The target was a cupin domain protein, and the binder was a nanobody.

Target sequence: MGTYNTAMQKAFLAGSDSDVHGLISKRTVELDGVAVTQVTFGVGARWSNDLKSYAGTELCELPHVAYVVSGTLAVRMADGAEESFPAGHVMLLPPGHDAWTVGDEPCVFIEFSRGNDYYAH

Starting nanobody, numbered sequentially rather than by an antibody scheme: QVQLVESGGGLVQAGGTLKLSCAASGSISDFFWVAWYRQAPGKQRELVASILGPWAIIYADSVKGRFTISKDNAENTLYLRMNSLKPEDTAVYYCKAIRLRGLTSDTYWGQGTQVTVSS

A model of the two together, with the target as the first chain:
Amino acid sequence: MGTYNTAMQKAFLAGSDSDVHGLISKRTVELDGVAVTQVTFGVGARWSNDLKSYAGTELCELPHVAYVVSGTLAVRMADGAEESFPAGHVMLLPPGHDAWTVGDEPCVFIEFSRGNDYYAH
Amino acid sequence: QVQLVESGGGLVQAGGTLKLSCAASGSISDFFWVAWYRQAPGKQRELVASILGPWAIIYADSVKGRFTISKDNAENTLYLRMNSLKPEDTAVYYCKAIRLRGLTSDTYWGQGTQVTVSS
């Protein structure tokens, strides 16, 4: 059992610098090892087109717990299962997926990395 | 509340040039995404060009090399410069903008401006 930091922390997500890969951009803040990232998928963005070469894997191997702010994200799992997540939805995405923007509007979602060990075992 | 108002449409001969404007009543720099759409008679509205934040401009294949999207934050105006116009560019042109507000987003449409390209 680890100990918790007892100090309150805050950060302004929209004020952080963007990390851009093709049509996908990310803004990340970190609070005591918890990363919170705003991800924007532009129109026509797809993980396998825009991030695959950077990641070095065939599919996205990062699990996600995320809330969709705007637009719609489509996700396909390695086994062929497919789902779309419009604004207002929370996503729990296992490793081994591809994802893309649905329609002619960008998709924005906020993801949380720390505590996302659901798939680690 | 933000209003978007298009202007600059009209009748032009094929090969001609038009510059459309979309004036915003609020700050255009607050929108993470701004776009031009068009709708030809009997067709679905289609995305023509867009600006995503400060980093990406996208054009429909049918307009690449002929159209240029831009914005002027000081004038709160989105532009579409259309060169080498063709009769198939005839449509009502709409501007659209999306602003993020916390955990939601707001979408705004203009009322449209007619562009007619004669042969």

The site lay on a set of target strands and their adjoining loops. It offered nonpolar side chains such as Leu23, Val43, Pro106 and Val108, the ring of Tyr67, the hydroxyl of Ser70, and an acidic pair, Asp104 and Glu105.

All structures and binding changes here were computed predictions, not measurements. Each step mutated the parent, meaning the best nanobody so far.

## Step 1

Leu52Val and Ala56Tyr in CDR2 came with Thr104Ser in CDR3. Leu52 had rested on target Thr40 and Pro106, while Ala56 and Thr104 only grazed target Leu23 and Val69, respectively.

The mutations greatly weakened predicted binding, and the parent was kept. The variant could not be placed reliably on the target. Valine may have been too short, or tyrosine too bulky, but the effects could not be separated.

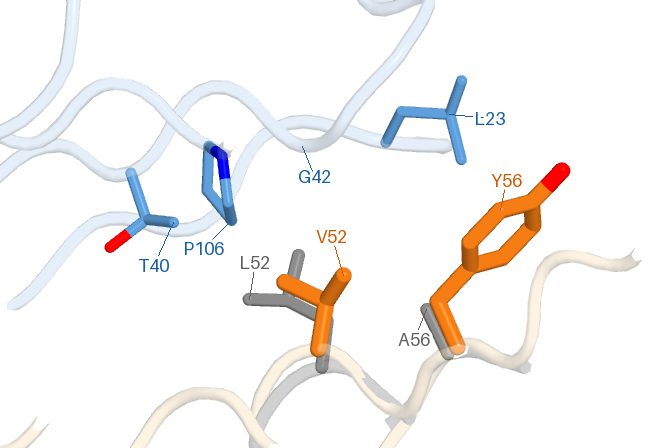
Leu52Val and Ala56Tyr near target Leu23, Thr40 and Pro106, with old side chains gray, new ones orange and target residues blue. Each close-up shows one of several predicted models, with close polar atoms joined by dashes; the text counts only contacts that most of the models share.

## Step 2

Phe32Leu in CDR1 was paired with Leu103Arg. Phe32 had covered target Pro106 and Val108. Leu103 had leaned on target Tyr67 and hydrogen-bonded to it through the backbone.

The parent remained by far the better predicted binder. No dependable complex emerged. Losing a ring and putting a charge at a nonpolar contact were both plausible costs.

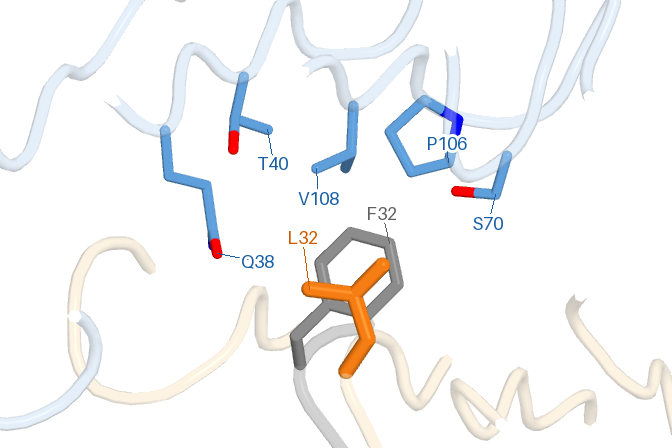
Phe32Leu beside target Thr40, Pro106 and Val108.

## Step 3

Trp55Asp, Ile58Phe and Leu100Gln changed three hydrophobic contacts. Trp55 had met target Val20 and Ser25, Ile58 target Leu23 and Val43, and Leu100 target Val108.

This variant badly underperformed the parent in the prediction and was dropped. Its position was uncertain, though aspartate and glutamine would probably have been poor partners for the target's valines.

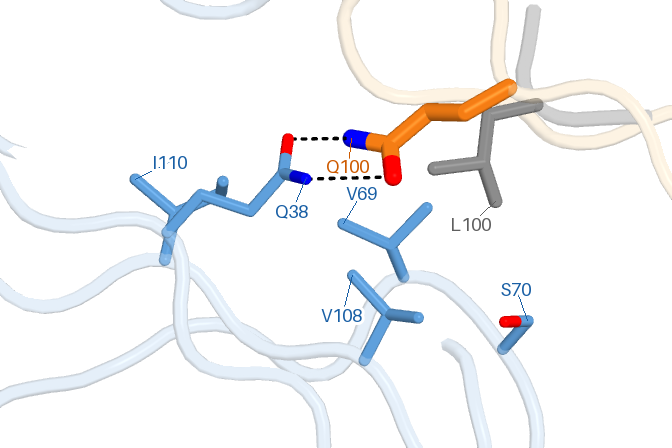
Leu100Gln near target Ser70, Val108 and Ile110.

## Step 4

Phe32Tyr added a hydroxyl to the ring lying over target Pro106 and Val108. Lys96Gly removed the CDR3 side chain that formed a salt bridge with target Glu105.

The predicted result: a much worse binder, also discarded. There was no trustworthy pose to inspect. Losing the charge pair was a likely cost, although the hydroxyl could also have contributed.

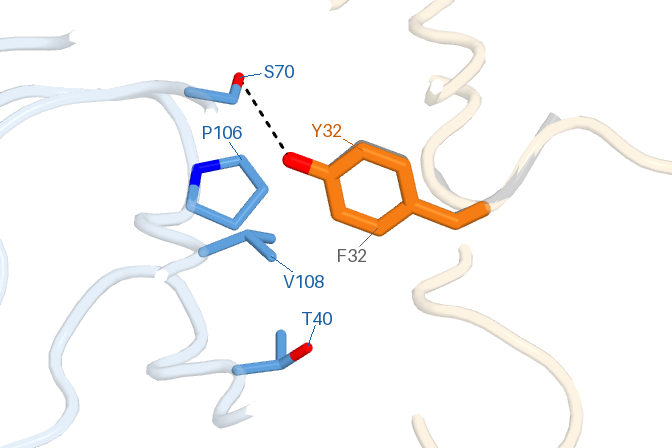
Phe32Tyr with target Thr40, Pro106 and Val108.

## Step 5

Leu52Arg altered the contact with target Thr40 and Pro106, and Leu100Ile the one with target Val108.

What these produced was far weaker predicted binding, so the parent stood. No binding mode was well supported. A long, charged arginine may have suited the proline surface poorly, and isoleucine's branch near the backbone may also have mattered.

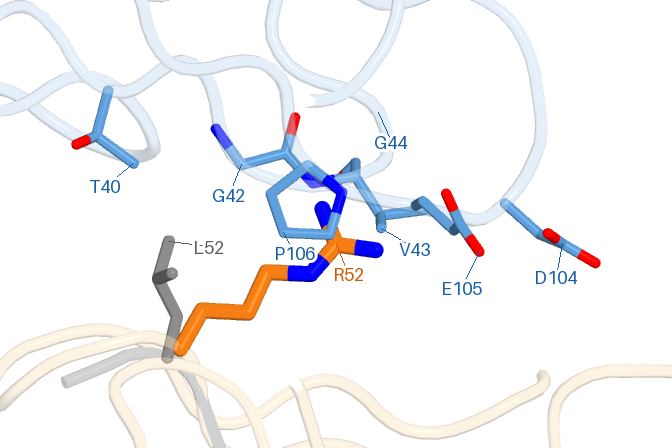
Leu52Arg, overlaid on the parent's pose, near target Thr40, Val43 and Pro106.

## Step 6

Ala56Thr, Leu103Pro and Thr104Asn came together. Ala56 and Thr104 had brushed target Leu23 and Val69, while Leu103 held target Tyr67 through both side chain and backbone.

The set sharply weakened predicted binding and was rejected. The complex was too uncertain to read. Proline lacks an amide hydrogen and restricts the backbone, so it may have disturbed the contact with target Tyr67.

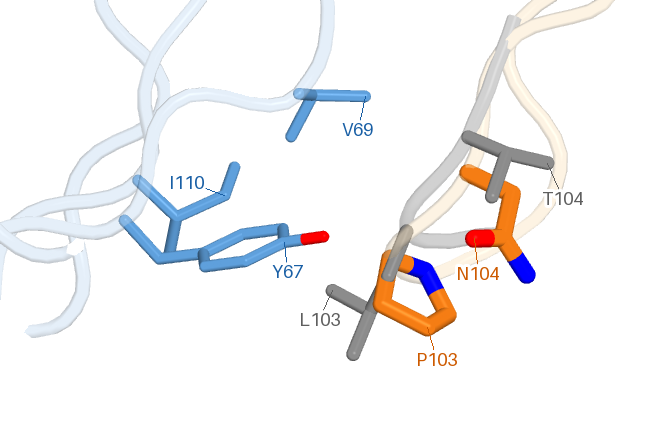
Leu103Pro and Thr104Asn beside target Tyr67, Val69 and Ile110.

## Step 7

Phe32Asn replaced the ring on target Pro106 and Val108, and Lys96Leu replaced the charge facing target Glu105.

The parent stayed well ahead as a predicted binder. The variant found no convincing placement. As in step 4, the salt bridge was no longer possible, but position 32 had again changed too, so lysine's share was unknown.

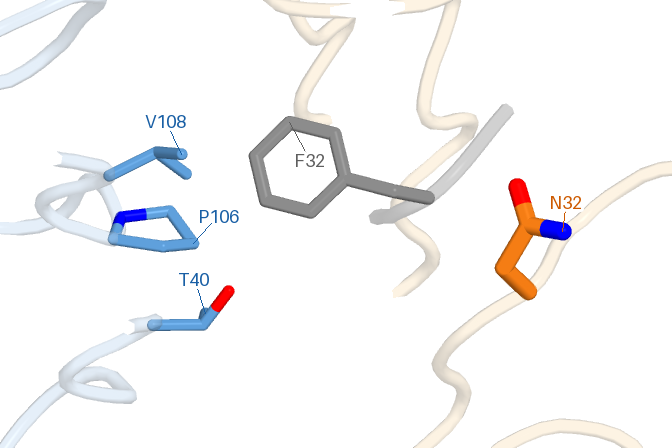
Phe32Asn near target Thr40, Pro106 and Val108.

## Step 8

Leu52Ile, Leu103Trp and Thr104Ala reshaped side chains without adding charge. The old residues had touched target Thr40 and Pro106, Tyr67, and marginally Val69, respectively.

The nanobody bearing them fell far short of the parent in predicted binding and was set aside. No reliable contacts were available to explain this. Staying hydrophobic was not enough, which suggested that shape mattered.

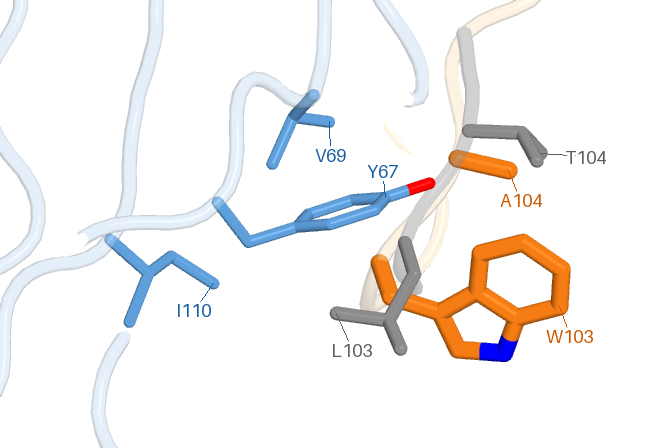
Leu103Trp and Thr104Ala, overlaid on the parent's pose, with target Tyr67, Val69 and Ile110.

## Step 9

Gly102Ile and Leu103Gln changed adjacent CDR3 residues. Gly102 had skimmed target Val69, and Leu103 had lain against target Tyr67.

The computed outcome: a far worse binder, not retained. Its pose was unresolved. The loop may have needed glycine's flexibility, or a nonpolar residue beside the target's ring.

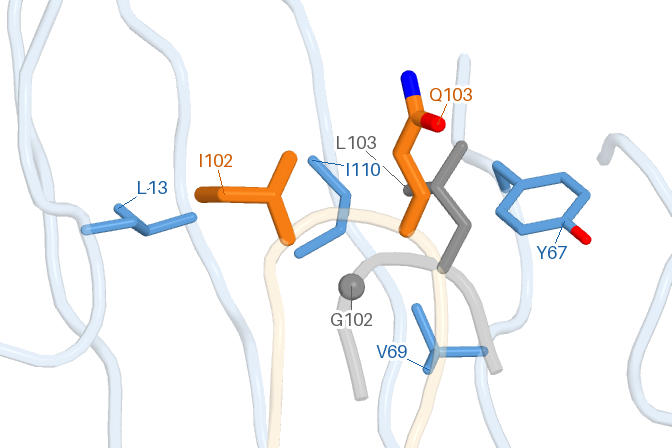
Gly102Ile and Leu103Gln near target Tyr67, Val69 and Ile110.

## Step 10

Leu100Phe was combined with Leu103Gln, replacing the leucines on target Val108 and Tyr67.

The pair produced much weaker predicted binding, leaving the starting design as parent. Again no credible complex formed. Glutamine was shared with step 9 and was therefore a suspect, though it was never tested alone.

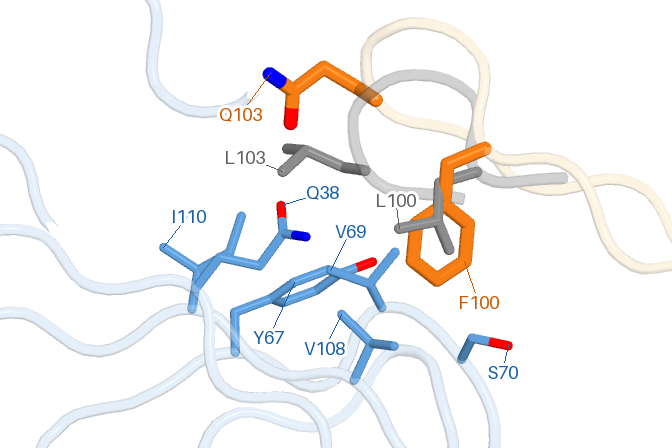
Leu100Phe and Leu103Gln, overlaid on the parent's pose, with target Tyr67, Val108 and Ile110.

## Step 11

Trp55His shrank the ring that touched target Val20 and Ser25. Leu103Phe introduced a ring at the contact with target Tyr67.

The mutations improved predicted binding, and both entered the new parent. Phe103 kept the backbone hydrogen bond and side-chain contact with target Tyr67 and also reached target Ile110. His55 made no persistent contact. Phenylalanine may have fitted this hydrophobic patch better than leucine without the bulk of tryptophan, but neither mutation was isolated.

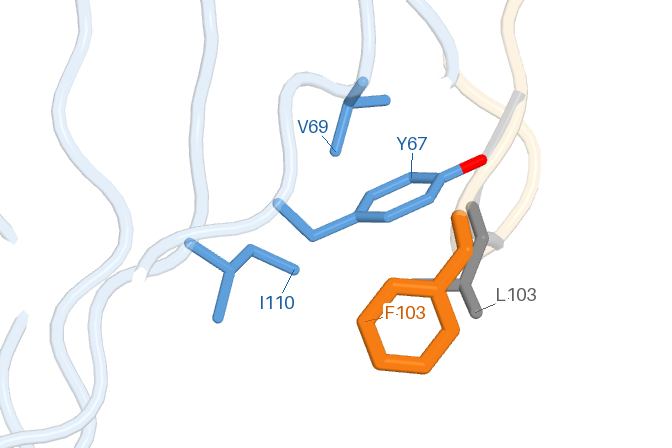
Leu103Phe beside target Tyr67, Val69 and Ile110.

## Step 12

Gly53Asp and Ile58Asn made CDR2 more polar. Gly53 had no regular partner on the target, and Ile58 lay against target Val43.

The parent was outperformed in the prediction, so both were carried forward. Asp53 made no lasting contact, Asn58 only brushed target Val43, and Phe103 lost its contact with target Ile110. The contacts did not explain the gain.

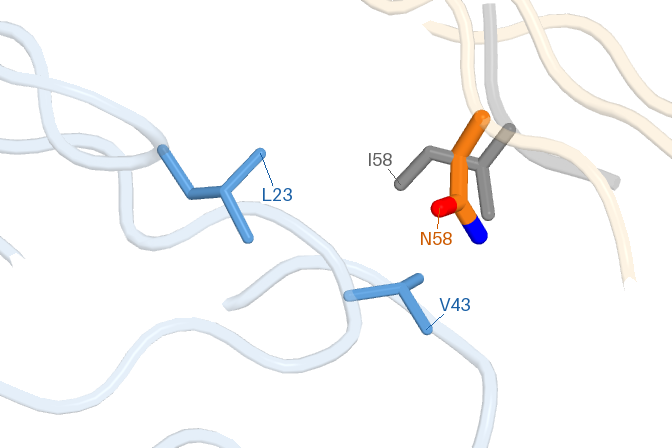
Ile58Asn near target Leu23 and Val43.

## Step 13

Phe31Met in CDR1 was paired with Leu100Tyr. Phe31 had no consistent target contact, while Leu100 sat on target Val108.

The variant greatly underperformed the parent in predicted binding and was dropped. Met31 found no partner, but Tyr100 spanned target Ser70 and Val108. Binder Trp33, Pro54 and Phe103 gained contacts with target Glu105, Val20 and Ile110, respectively. Meanwhile binder Phe32 left target Pro106 and Val108, and Leu52 also left that proline. Uncovering this patch may have outweighed the gains.

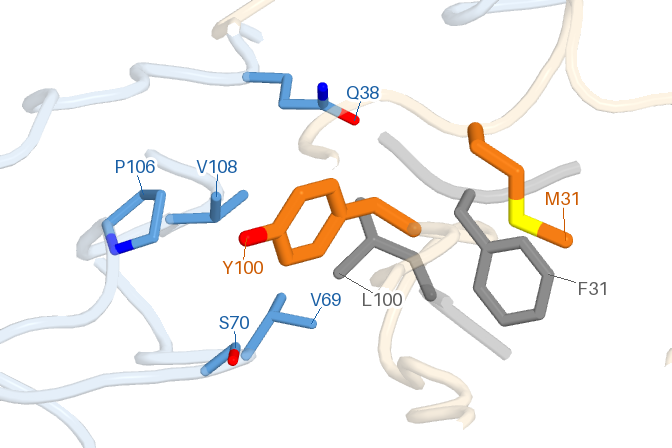
Leu100Tyr and Phe31Met, with target Ser70, Pro106 and Val108.

## Step 14

Phe32Val, Asn58Ser and Ser105Pro touched all three CDRs. Phe32 had covered target Pro106 and Val108, Asn58 had grazed target Val43, and Ser105 had hydrogen-bonded to target Ser70.

The prediction: a much worse binder, so the parent stayed. No placement was dependable. Proline removed the serine hydroxyl, and valine offered less surface than phenylalanine. Either could have hurt.

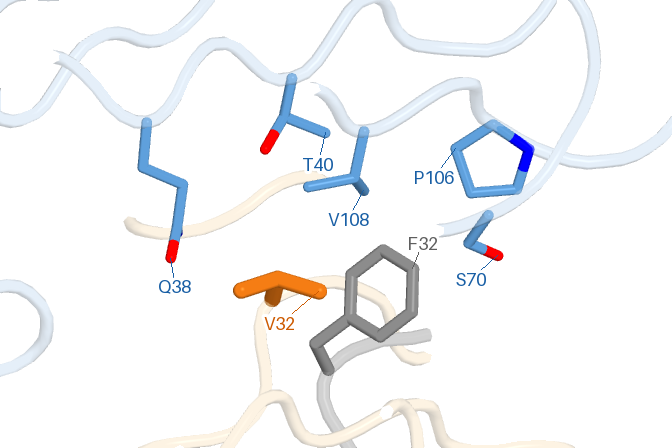
Phe32Val near target Thr40, Pro106 and Val108.

## Step 15

Lys96Ser, Phe103Trp and Thr104Val were all in CDR3. Lys96 had paired with target Glu105, Phe103 had held target Tyr67, and Thr104 had lightly touched target Val69.

They produced weaker predicted binding and were not kept. Trp103 and Val104 reproduced the old contacts, but Ser96 had no stable partner. Binder Arg45 gained a salt bridge to target Asp104, while binder Tyr37 lost a hydrogen bond to it. Binder Ser105 added contact with target Ser70. The missing lysine salt bridge was a likely cost, consistent with steps 4 and 7.

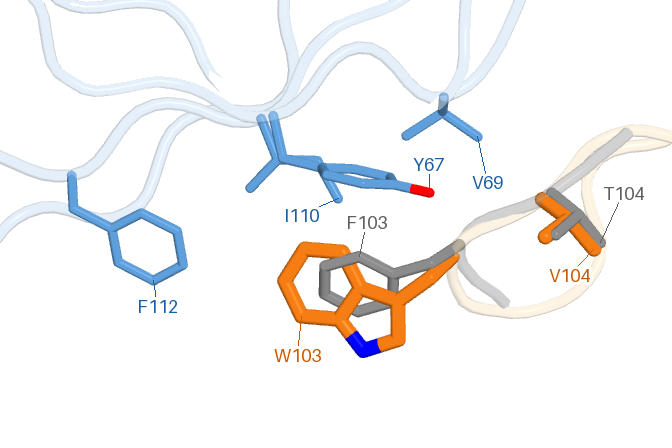
Phe103Trp and Thr104Val beside target Tyr67, Val69, Ile110 and Phe112.

## Step 16

His55Ser, Ile98Glu and Thr104Tyr were introduced together. Ile98 had rested against target Glu105, while His55 and Thr104 made glancing contact with target Val20 and Val69.

The set weakened predicted binding, and the parent was retained. Ser55 had no regular contact, and Tyr104 still only grazed target Val69. Glu98 hydrogen-bonded to target Ser70 but put a negative charge near target Glu105. Binder Lys96 lost its packing against that glutamate, and Tyr37 lost a hydrogen bond to target Asp104.

Repulsion probably contributed, despite a new salt bridge from binder Asp53 to target Arg27 and new contacts from Trp33 and Pro54 to target Glu105 and Ser18.

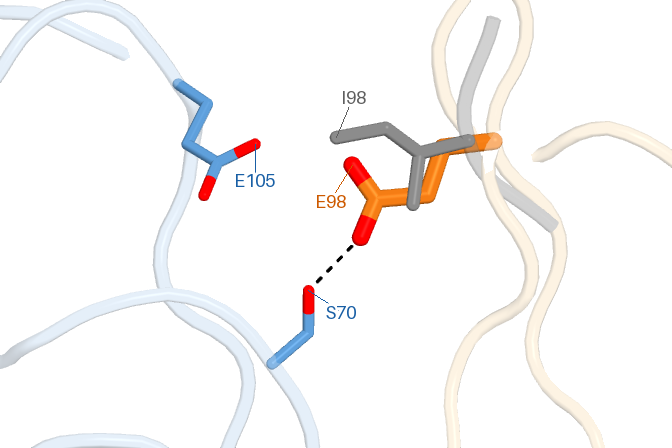
Ile98Glu with target Ser70 and Glu105.

## Step 17

Phe31Met and Leu100Tyr returned, this time with Ala56Pro. Neither Phe31 nor Ala56 consistently touched the target in this parent, and Leu100 lay on target Val108.

The parent was surpassed as a predicted binder, and all three mutations were kept. Met31 reached target Ala14, Pro56 settled on target Leu23, and Tyr100 spanned target Ser70 and Val108. Binder His55 gained a hydrogen bond to the backbone of target Leu23, while Trp33 and Pro54 met target Glu105 and Val20. Binder Phe32 lost target Pro106, and Phe103 lost its backbone hydrogen bond to target Tyr67.

Only Ala56Pro distinguished this variant from step 13, so it accounted for the reversal in this background. Proline may have stiffened CDR2 in a shape that brought His55 onto the target, which tyrosine and threonine would not be expected to do.

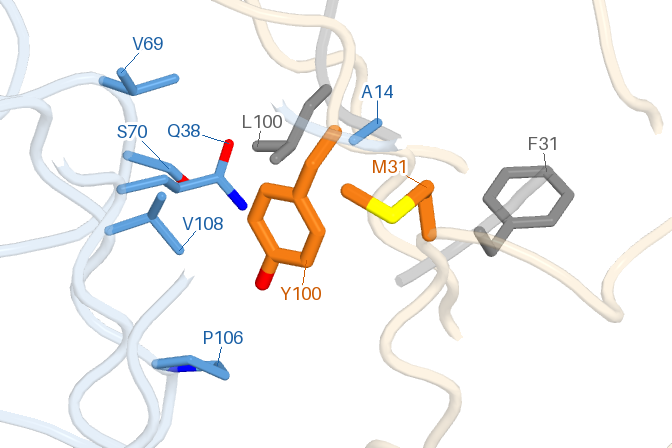
Leu100Tyr and Phe31Met, with target Ala14, Ser70 and Val108.

## The best design and what the target favored

The step 17 design was best overall, with a confidently modelled interface and far better predicted binding than the start. It carried Phe31Met, Gly53Asp, Trp55His, Ala56Pro, Ile58Asn, Leu100Tyr and Leu103Phe.

Final sequence: QVQLVESGGGLVQAGGTLKLSCAASGSISDMFWVAWYRQAPGKQRELVASILDPHPINYADSVKGRFTISKDNAENTLYLRMNSLKPEDTAVYYCKAIRYRGFTSDTYWGQGTQVTVSS

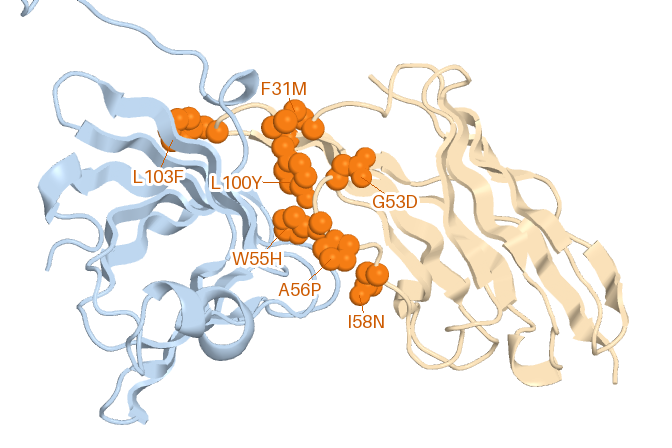
The final complex, with the target pale blue, the nanobody pale orange and side chains that differ from the start as orange spheres.

At the target's acidic loop, the predictions favored a positive Lys96 against Glu105, a nonpolar Ile98 beside it, and framework Tyr37 hydrogen-bonding to Asp104. Hydrophobic binder residues covered the nearby surface, with Trp33 and Leu52 on target Pro106 and Leu47 on target Val43.

In CDR2 they favored Pro56 on target Leu23, next to a compact polar ring, His55, that hydrogen-bonded to target Ser25 and the Leu23 backbone. In CDR3 they favored aromatic Phe103 against target Tyr67, Ile110 and Phe112, and the Ser105 hydroxyl on target Ser70. Tyr100 and Met31 were favored only together with Pro56.

The predictions argued against removing Lys96, placing an acid at binder position 98, or putting polar residues, proline or tryptophan at 103. Every variant replacing Leu52 or Phe32 also fared badly, although Phe32 was not a main contact in the final complex. Because mutations came in groups, these cautions were patterns rather than isolated effects.